Target, an RNA-binding protein, possibly only one domain of it: MCEATVYLGNGGEEKEIMRDVVLVQPEDDAWLLVSLLGEQKLVRGTIKRLDFLKHTVHLSQPQETAVES

Starting binder, a nanobody (VHH): QVQLQESGGGLVQAGGSLTLSCAVSGLTSSIEMMGWFRQAPGKEREFVAAIRWRGGRTYYTDSVKGRFTISRDNAKNTVFLQMNSLKPEDTAVYYCAAYLGVYINLTNPEDSVDYWGQGTQVTVSS

The two are predicted to dock like this:
């Protein structure tokens, strides 16, 4: 099946944030992620890579969230 | 650290209105979303409403759509829940919640909450 796993990175480390994702949809300044079973998550970040062979989506955390100066 | 203090709860007759306030202090620049939850006696805490800090997009549980409105003030340090057309089943302790993470579980929104207020009682009499 064509479900994807979505990861969120901050620098060099990535965290799996959702499995079995069938929809990645823009929603304002974020992405709405919907799984095969209807779970929904909202994530603010930049898409860095889509790997159709591995069925993965890689997001990067926004810089203004990571830096407070 | 973020600190949340609810106010505005009380006793109101069915069909009446009430406005809850949540004063937000501390490191507020990291907030992604604010929300309201409620817990009736003998029941699990349930999601009521949420507002995105950026852009102001709102989310509501179905039982309150058209009756409740979540908003924030111009200074953006206070979140409100306007409750109209109140019913006895709206009786609960209402909690303010803050979300600081860049990802939020919309299907189970309680799972993503980072900070809770102490709660304010709302009682709706017939």
């Amino acid at each position: 099946m064509c479900e994807a796993t979505v990861y969120l990175g901050n620098g060099g480390e990535e965290k799996e944030i959702m499995r079995d994702v069938v929809l990645v949809q823009p929603e304002d300044d974020a992405w709405l992620l919907v799984s095969l079973l209807g779970e929904q998550k909202l994530v603010r970040g930049t898409i860095k890579r889509l790997d159709f062979l591995k069925h993965t989506v890689h997001l990067s955390q926004p810089q203004e969230t990571a830096v407070e100066s | 650290q973020v600190q949340l203090q609810e106010s505005g709860g009380g006793l109101v007759q069915a069909g009446g209105s009430l406005t809850l306030s949540c004063a937000v202090s501390g490191l507020t620049s990291s907030i992604e979303m604010m929300g309201w939850f409620r817990q009736a006696p003998g029941k699990e805490r349930e999601f009521v409403a949420a507002i995105r800090w950026r852009g102001g997009r709102t989310y509501y549980t179905d039982s309150v759509k058209g009756r409740f409105t979540i908003s924030r003030d111009n200074a953006k340090n206070t979140v409100f829940l306007q409750m109209n057309s109140l019913k006895p089943e709206d009786t609960a302790v209402y909690y303010c919640a803050a979300y600081l993470g860049v990802y939020i579980n919309l299907t189970n929104p309680e799972d993503s909450v980072d900070y809770w207020g102490q709660g304010t009682q709302v009682t709706v009499s017939s």

Residues are numbered sequentially along each chain as shown, not by an antibody scheme. Structures and outcomes alike are computed: a model predicts each complex and scores its interface, and nothing here is measured.

The site on the target combines strands and loops. E27 lies on a strand and leads into a loop carrying D28 and D29, which makes an acidic patch. A second strand runs from G38 to V43, with L42 and V43 offering nonpolar surface and R44 following in a loop. I17 lies on another strand, and Q61, E64 and T65 are in loops nearby.

In the starting model, the nanobody's CDR1 places E32 in a salt bridge with R44. CDR2 brings three arginines: R52 pairs with D29, R54 with E64 and R57 with E27. In CDR3, V102, I104, L106 and T107 form backbone hydrogen bonds with the target strand and the start of its following loop, at R44, L42 and Q40.

### Design 1: position 106

The mutation is L to Y at position 106, in CDR3. In the parent sequence, here the starting binder, L106 rests against Q40, K41 and L42 of the target and shares a backbone hydrogen bond with Q40.

The design is far inferior by the score, and the parent sequence stays. The model places Y106 without confidence, so its contacts cannot be read. A likely reason is size: Y is bulkier than L and may not fit the same space.

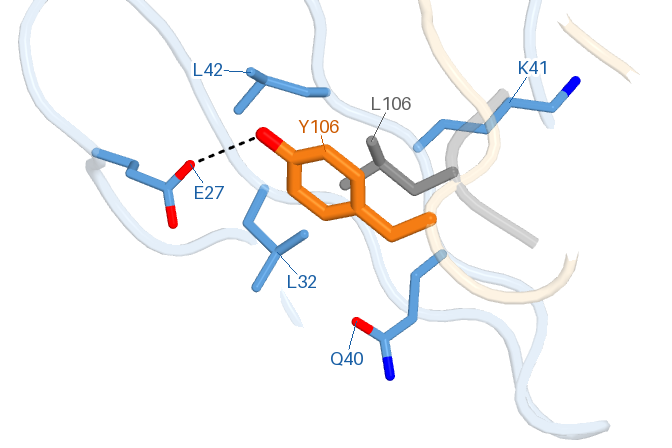
L to Y at position 106, near target residues Q40, K41 and L42, with the old side chain in gray, the new one in orange and the target in blue. Each close-up shows one of several predicted models, with close polar atoms joined by dashes; the text counts only contacts that most of the models share.

### Design 2: positions 29 and 105

Two mutations come together: S to V at position 29, in CDR1, and N to S at position 105, in CDR3. S29 has no lasting contact with the target, while N105 lies against K41.

By the score this design is superior, and it becomes the parent sequence. V29 now brushes T65, A66 and V67, and S105 only grazes Q40 and K41. The nonpolar V may suit the neighborhood of A66 and V67, but the pair cannot be separated, so neither mutation earns the credit alone.

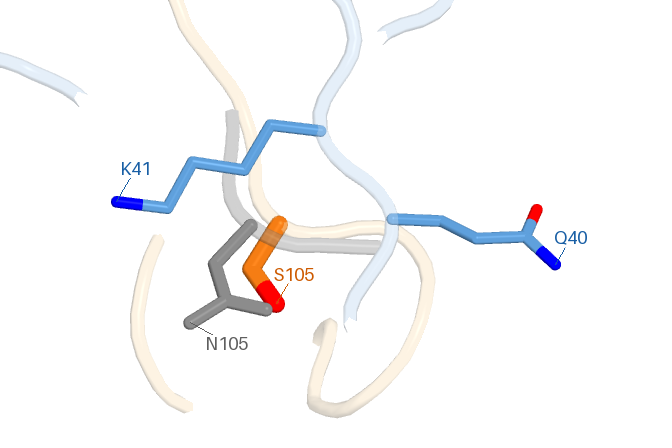
N to S at position 105, near target residues Q40 and K41.

### Design 3: position 59

Here the mutation is Y to V at position 59, in CDR2. Y59 makes a hydrogen bond to E27 of the target.

Predicted affinity is lower, and the parent sequence is kept. V59 has no steady contact, R57 loses some of its hold on E27 and D28, and the backbone bond between T107 and Q40 disappears. V lacks both the hydroxyl and the aromatic ring of Y; either loss could matter, and this design does not say which.

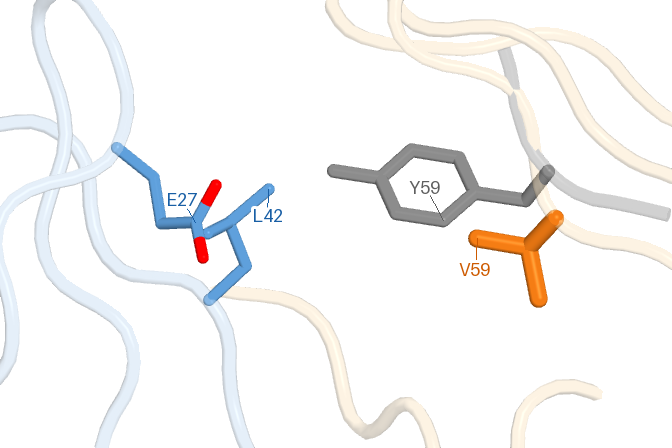
Y to V at position 59, near target residues E27 and L42.

### Design 4: position 101

The mutation is G to S at position 101, early in CDR3. G101 has no steady contact with the target.

The predicted effect is positive, and this design becomes the parent sequence. S101 has no steady contact either, so the interface does not explain the gain. S is less flexible than G and might steady the loop, but that is only a guess.

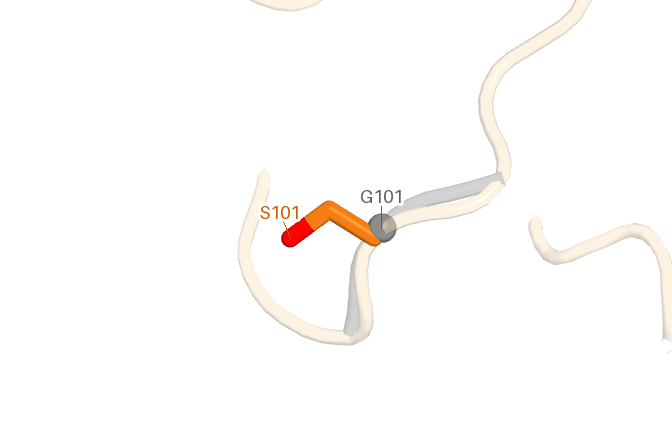
G to S at position 101, with no target residue close enough to be drawn.

### Design 5: position 102

V changes to T at position 102, in CDR3. V102 shares a backbone hydrogen bond with R44 and sits against Q61 and P62 of the target.

The score puts this design below the parent sequence, which remains in place. T102 keeps the backbone bond and the contact with P62 but loses Q61, and R57 no longer sits against D28. T is similar in size to V but more polar, which probably suits this spot less well.

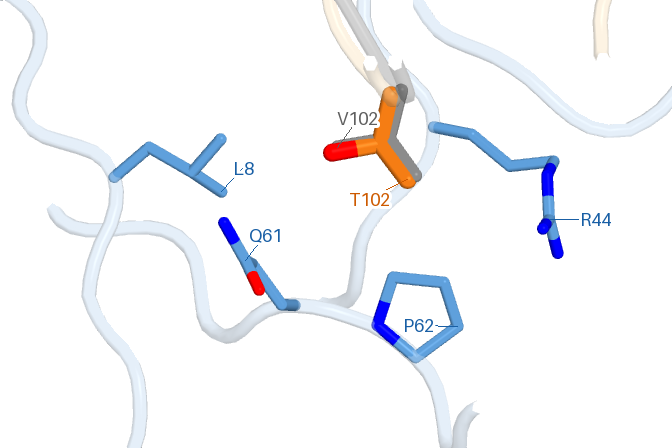
V to T at position 102, near target residues R44, Q61 and P62.

### Design 6: positions 30 and 106

The mutations are S to A at position 30, in CDR1, and L to N at position 106, in CDR3. S30 lightly touches E64, T65 and V67. L106 lies against Q40 and L42 and has its backbone bond with Q40.

Predicted affinity is much lower, so the parent sequence stands. The binder also settles in a different pose: the backbone of A30 bonds to Q61, while N106 has only slight contact with G38 and Q40. Replacing nonpolar L with polar N probably weakens the hold near L42, though the share due to S30A is unknown.

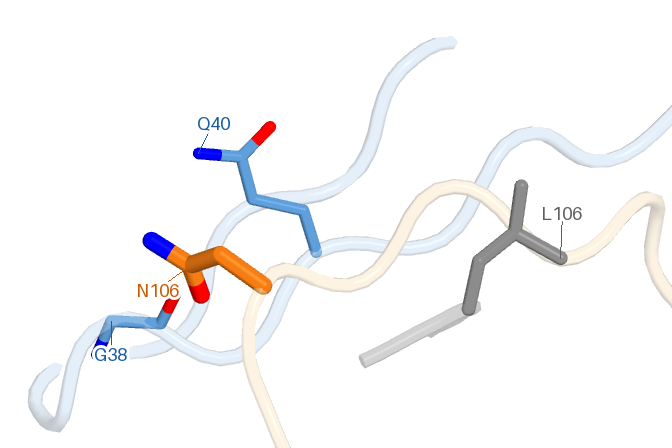
L to N at position 106, near target residues G38 and Q40, with the old binder laid onto the new pose.

### Design 7: positions 27 and 54

This design joins L to Y at position 27, in CDR1, with R to D at position 54, in CDR2. L27 skims V67, E68 and S69. R54 forms a salt bridge with D29 and lies against D29 and R44, although its charge matches that of R44.

The design is inferior by the score and is not carried forward. Neither Y27 nor D54 finds a steady contact, and V102 loses P62. D54 reverses the charge that paired with D29, a plausible cause, but L27Y may contribute.

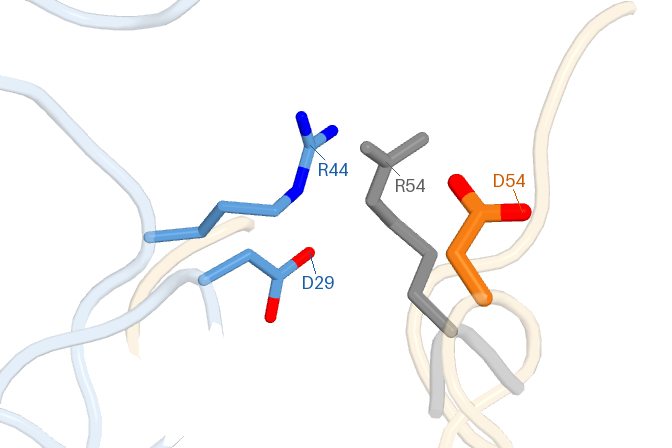
R to D at position 54, near target residues D29 and R44.

### Design 8: positions 29 and 102

The mutations are V to Y at position 29 and V to D at position 102. V29 brushes T65, A66 and V67; V102 has its backbone bond with R44 and sits against Q61 and P62.

The predicted effect is strongly negative, leaving the parent sequence unchanged. Y29 still makes only light contact, now with E64 and T65. D102 gains a salt bridge with K15 and a hydrogen bond from its own backbone to Q61, but its backbone bond with R44 is gone, as are R57's contacts with D28. A charged side chain probably fits poorly where V sat, although the two mutations are not separated.

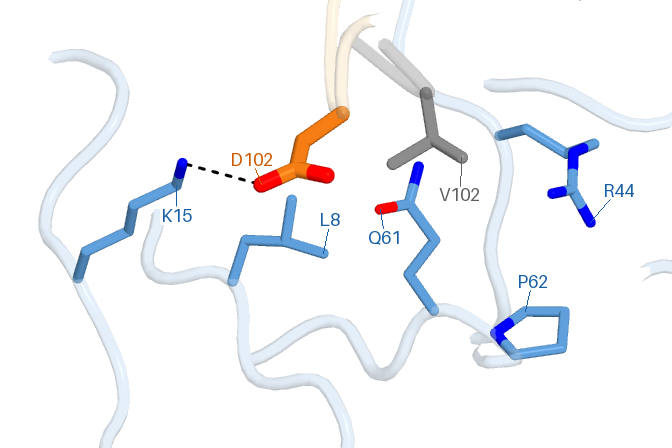
V to D at position 102, near target residues K15, R44, Q61 and P62.

### Design 9: positions 30 and 107

S to N at position 30 is paired with T to N at position 107, in CDR3. S30 lightly touches E64, T65 and V67. T107 lies against E39 and Q40, shares a backbone hydrogen bond with Q40, and makes another from its side chain to the backbone of Q40.

By the score the design is far inferior, and the parent sequence holds. N30 sits against E64. The side chain of N107 bonds to the backbones of G38 and Q40, but the backbone-to-backbone bond is lost. R54 also loses its salt bridge with D29. The extra side-chain bond evidently does not compensate, and the blame cannot be divided.

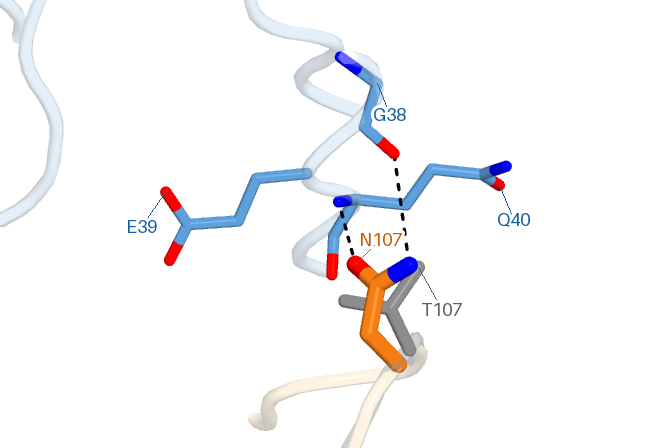
T to N at position 107, near target residues G38, E39 and Q40.

### Design 10: position 107

A single mutation puts R in place of T at position 107. T107 has the same contacts with E39 and Q40 as before.

Predicted affinity falls by a large margin, and the parent sequence stays. R107 keeps only a side-chain hydrogen bond to the backbone of G38, and R57 loses D28. R is much larger than T and charged, so it probably cannot take T's place beside the strand.

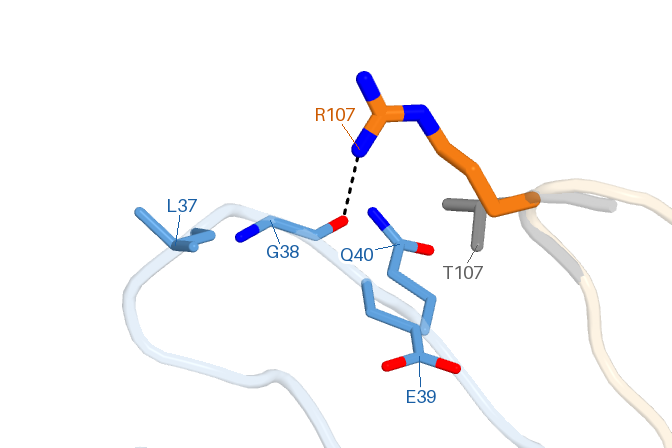
T to R at position 107, near target residues G38, E39 and Q40.

### Design 11: positions 103 and 104

Two neighbors in CDR3 change: Y to D at position 103 and I to Q at position 104. Y103 reaches L8, K15, I17 and V43 and has a hydrogen bond to K15. I104 shares a backbone hydrogen bond with L42.

This design ranks far below the parent sequence, which is retained. The pose shifts: D103 has only slight contact with Q40 and K41, while Q104 pairs its backbone with Q40 instead of L42. Charged D is a poor match for nonpolar I17 and V43, a likely part of the cause.

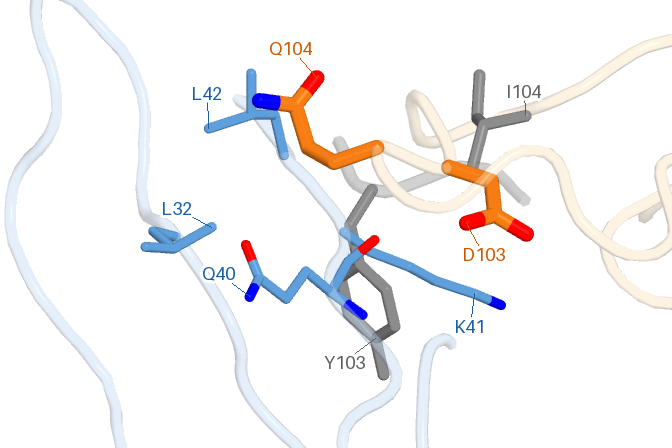
Y to D at position 103 and I to Q at position 104, near target residues Q40, K41 and L42, with the old binder laid onto the new pose.

### Design 12: positions 30 and 52

The mutations are S to M at position 30 and R to Y at position 52, in CDR2. S30 touches E64, T65 and V67 lightly. R52 pairs with D29 and rests against L42, with the like charge of R44 close by.

The predicted effect is strongly negative, and the parent sequence remains. Neither new residue is placed with confidence, so no contacts can be compared. Y52 lacks the positive charge that answered D29, which may explain part of the loss.

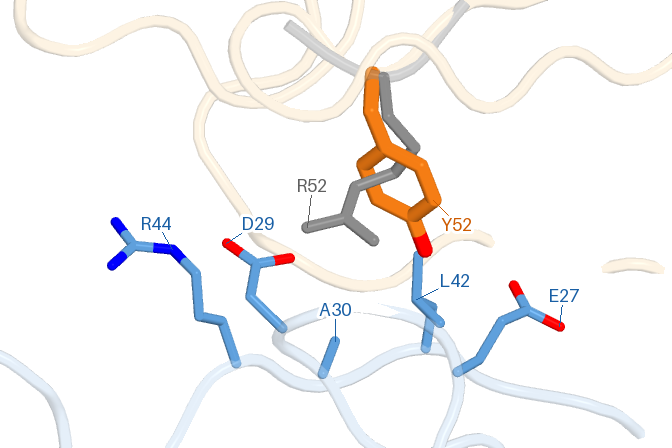
R to Y at position 52, near target residues D29, L42 and R44, with the variant laid onto the earlier design's pose.

### Design 13: position 103

Y becomes V at position 103. Y103 lies against L8, K15, I17 and V43 and has a hydrogen bond to K15.

The design is superior by the score and becomes the parent sequence. V103 keeps I17 and V43 but gives up L8 and K15, and V102 now also sits against R44. A small nonpolar side chain appears to suit I17 and V43, though the contacts alone do not show why fewer of them score better.

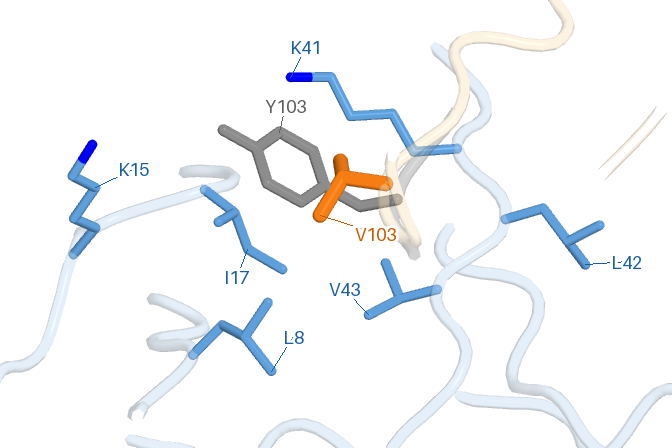
Y to V at position 103, near target residues L8, K15, I17 and V43.

### Design 14: positions 57 and 104

R to K at position 57, in CDR2, comes with I to W at position 104. R57 has salt bridges with E27 and D28 and rests against both. I104 contributes its backbone bond with L42.

Predicted affinity is lower, and the parent sequence is kept. K57 holds E27 but loses D28; W104 keeps the backbone bond and adds side-chain contact with L42. The bulk of W may be a burden, but the weaker grip of K is just as possible.

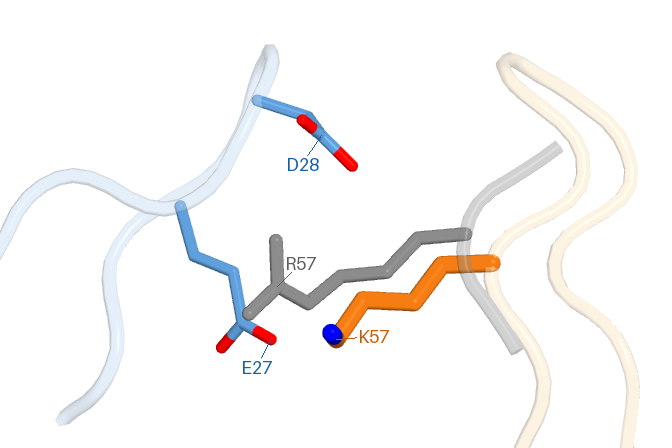
R to K at position 57, near target residues E27 and D28.

### Design 15: position 107

The mutation is T to Y at position 107. T107 still has its backbone and side-chain hydrogen bonds to Q40 and its contacts with E39 and Q40.

By the score, this design is far inferior and does not replace the parent sequence. Y107 retains the backbone bond and E39 but loses the side-chain bond to the backbone of Q40. R57 also loses contact with D28. The larger side chain is probably too big for this place.

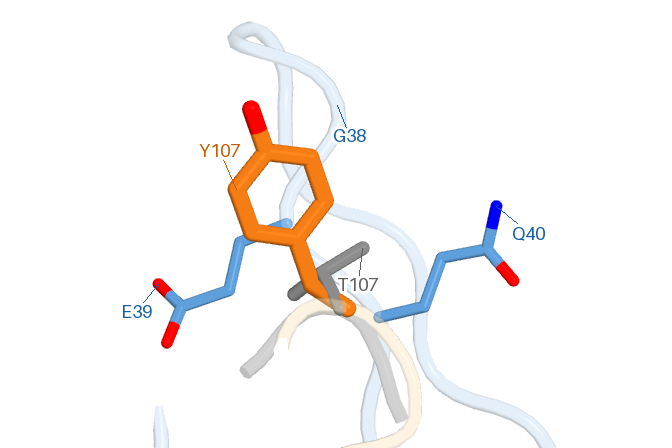
T to Y at position 107, near target residues G38, E39 and Q40.

### Design 16: position 104

I changes to L at position 104. I104 shares its backbone hydrogen bond with L42.

The predicted effect is negative, and the parent sequence stays. L104 makes the same backbone bond, and the only listed loss is R57's contact with D28. The two side chains are equally nonpolar and alike in size, so the contacts leave the result largely unexplained.

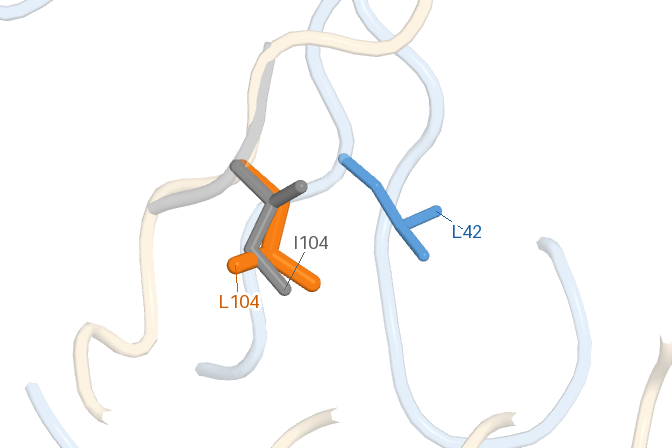
I to L at position 104, near target residue L42.

### Design 17: position 59

The mutation is Y to F at position 59. Y59 has its hydrogen bond to E27.

Predicted affinity is essentially unchanged, and the parent sequence is not replaced. F59 loses the bond and lightly touches L42, while R57 loses its salt bridge with D28 and some contact with E27. Since F keeps the aromatic ring without the hydroxyl, the ring probably matters more here than the hydrogen bond.

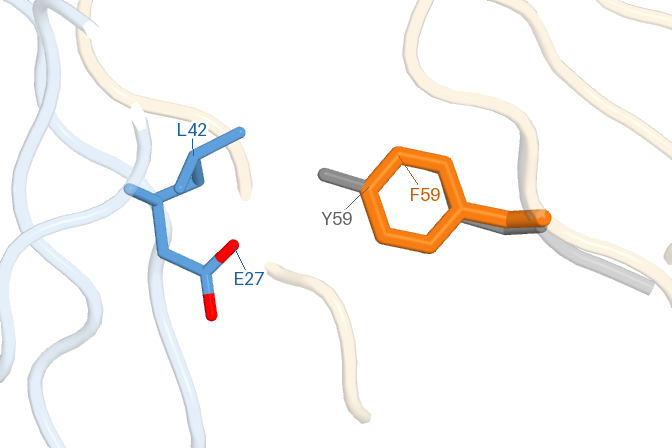
Y to F at position 59, near target residues E27 and L42.

### Design 18: position 32

E becomes W at position 32, in CDR1. E32 forms a salt bridge with R44 and lies against it.

The design is far inferior by the score, so the parent sequence stands. W32 gains a hydrogen bond to D29 and broad contact with A30, L42, V43 and R44, while R52 turns to E27 and D28. W has no negative charge to answer R44, and the added contact seemingly does not make up for that.

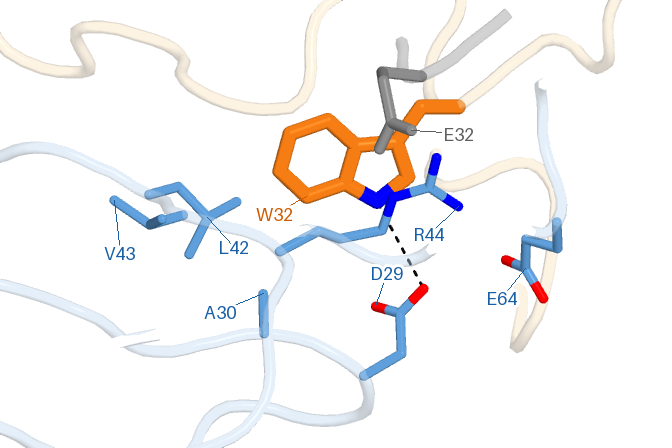
E to W at position 32, near target residues D29, L42, V43 and R44.

### Design 19: position 52

The mutation is R to F at position 52. R52 pairs with D29, rests against L42 and lies near the like charge of R44.

Predicted affinity is much lower, and the parent sequence is retained. F52 still sits against L42 but cannot pair with D29. R54 also loses its salt bridge with D29, and Y59 its hydrogen bond to E27. Losing the positive charge beside this acidic patch is the likely cause.

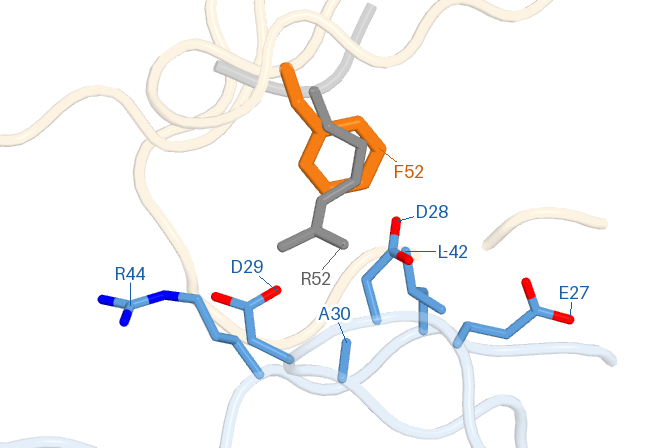
R to F at position 52, near target residues D29, L42 and R44.

### The final sequence

The best design is the one that arises with Y103V. It differs from the starting binder by S29V, G101S, Y103V and N105S, and by the score it is far superior to that start.

Final binder: QVQLQESGGGLVQAGGSLTLSCAVSGLTVSIEMMGWFRQAPGKEREFVAAIRWRGGRTYYTDSVKGRFTISRDNAKNTVFLQMNSLKPEDTAVYYCAAYLSVVISLTNPEDSVDYWGQGTQVTVSS

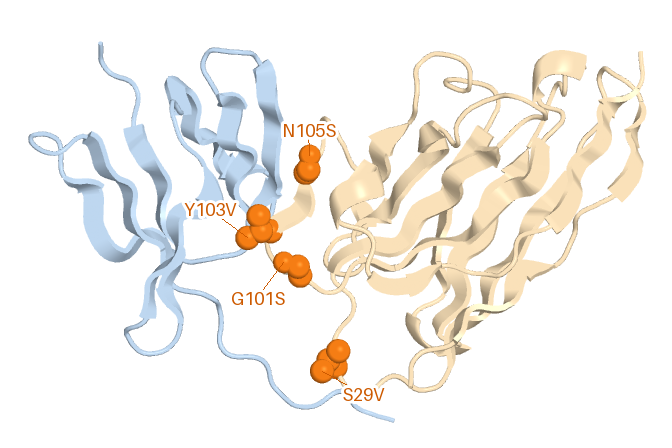
The whole final complex, with the target in pale blue, the binder in pale orange and the side chains that differ from the start as orange spheres.

### What this target asks of a binder

The predictions favor charges that answer the target's own. Near D29, position 52 favors R: F alone scores far worse, and Y does too, though alongside another mutation. Near R44, position 32 favors the acidic E over W. R at positions 54 and 57 fits the same acidic patch, but the evidence there comes only from paired mutations.

Along the target's strand, CDR3 favors modest side chains that leave the backbone pairing intact. Position 102 favors V over T, and position 103 favors V over Y, beside I17 and V43. Position 104 favors I over L, for reasons the contacts do not show. Position 106 favors L over Y, and probably over N. Position 107 favors T: R and Y each score far worse alone, and N does so in a pair. In CDR2, position 59 favors an aromatic ring, with Y and F about equal and V worse.

S at position 101 helps without touching the target, while V29 and S105 are supported only as a pair. What the predictions advise against is bulk at 106 and 107, acidic residues at 102 and 103 (both seen only in pairs), and trading the charges at 32 or 52 for aromatic surface, even when that brings new contacts.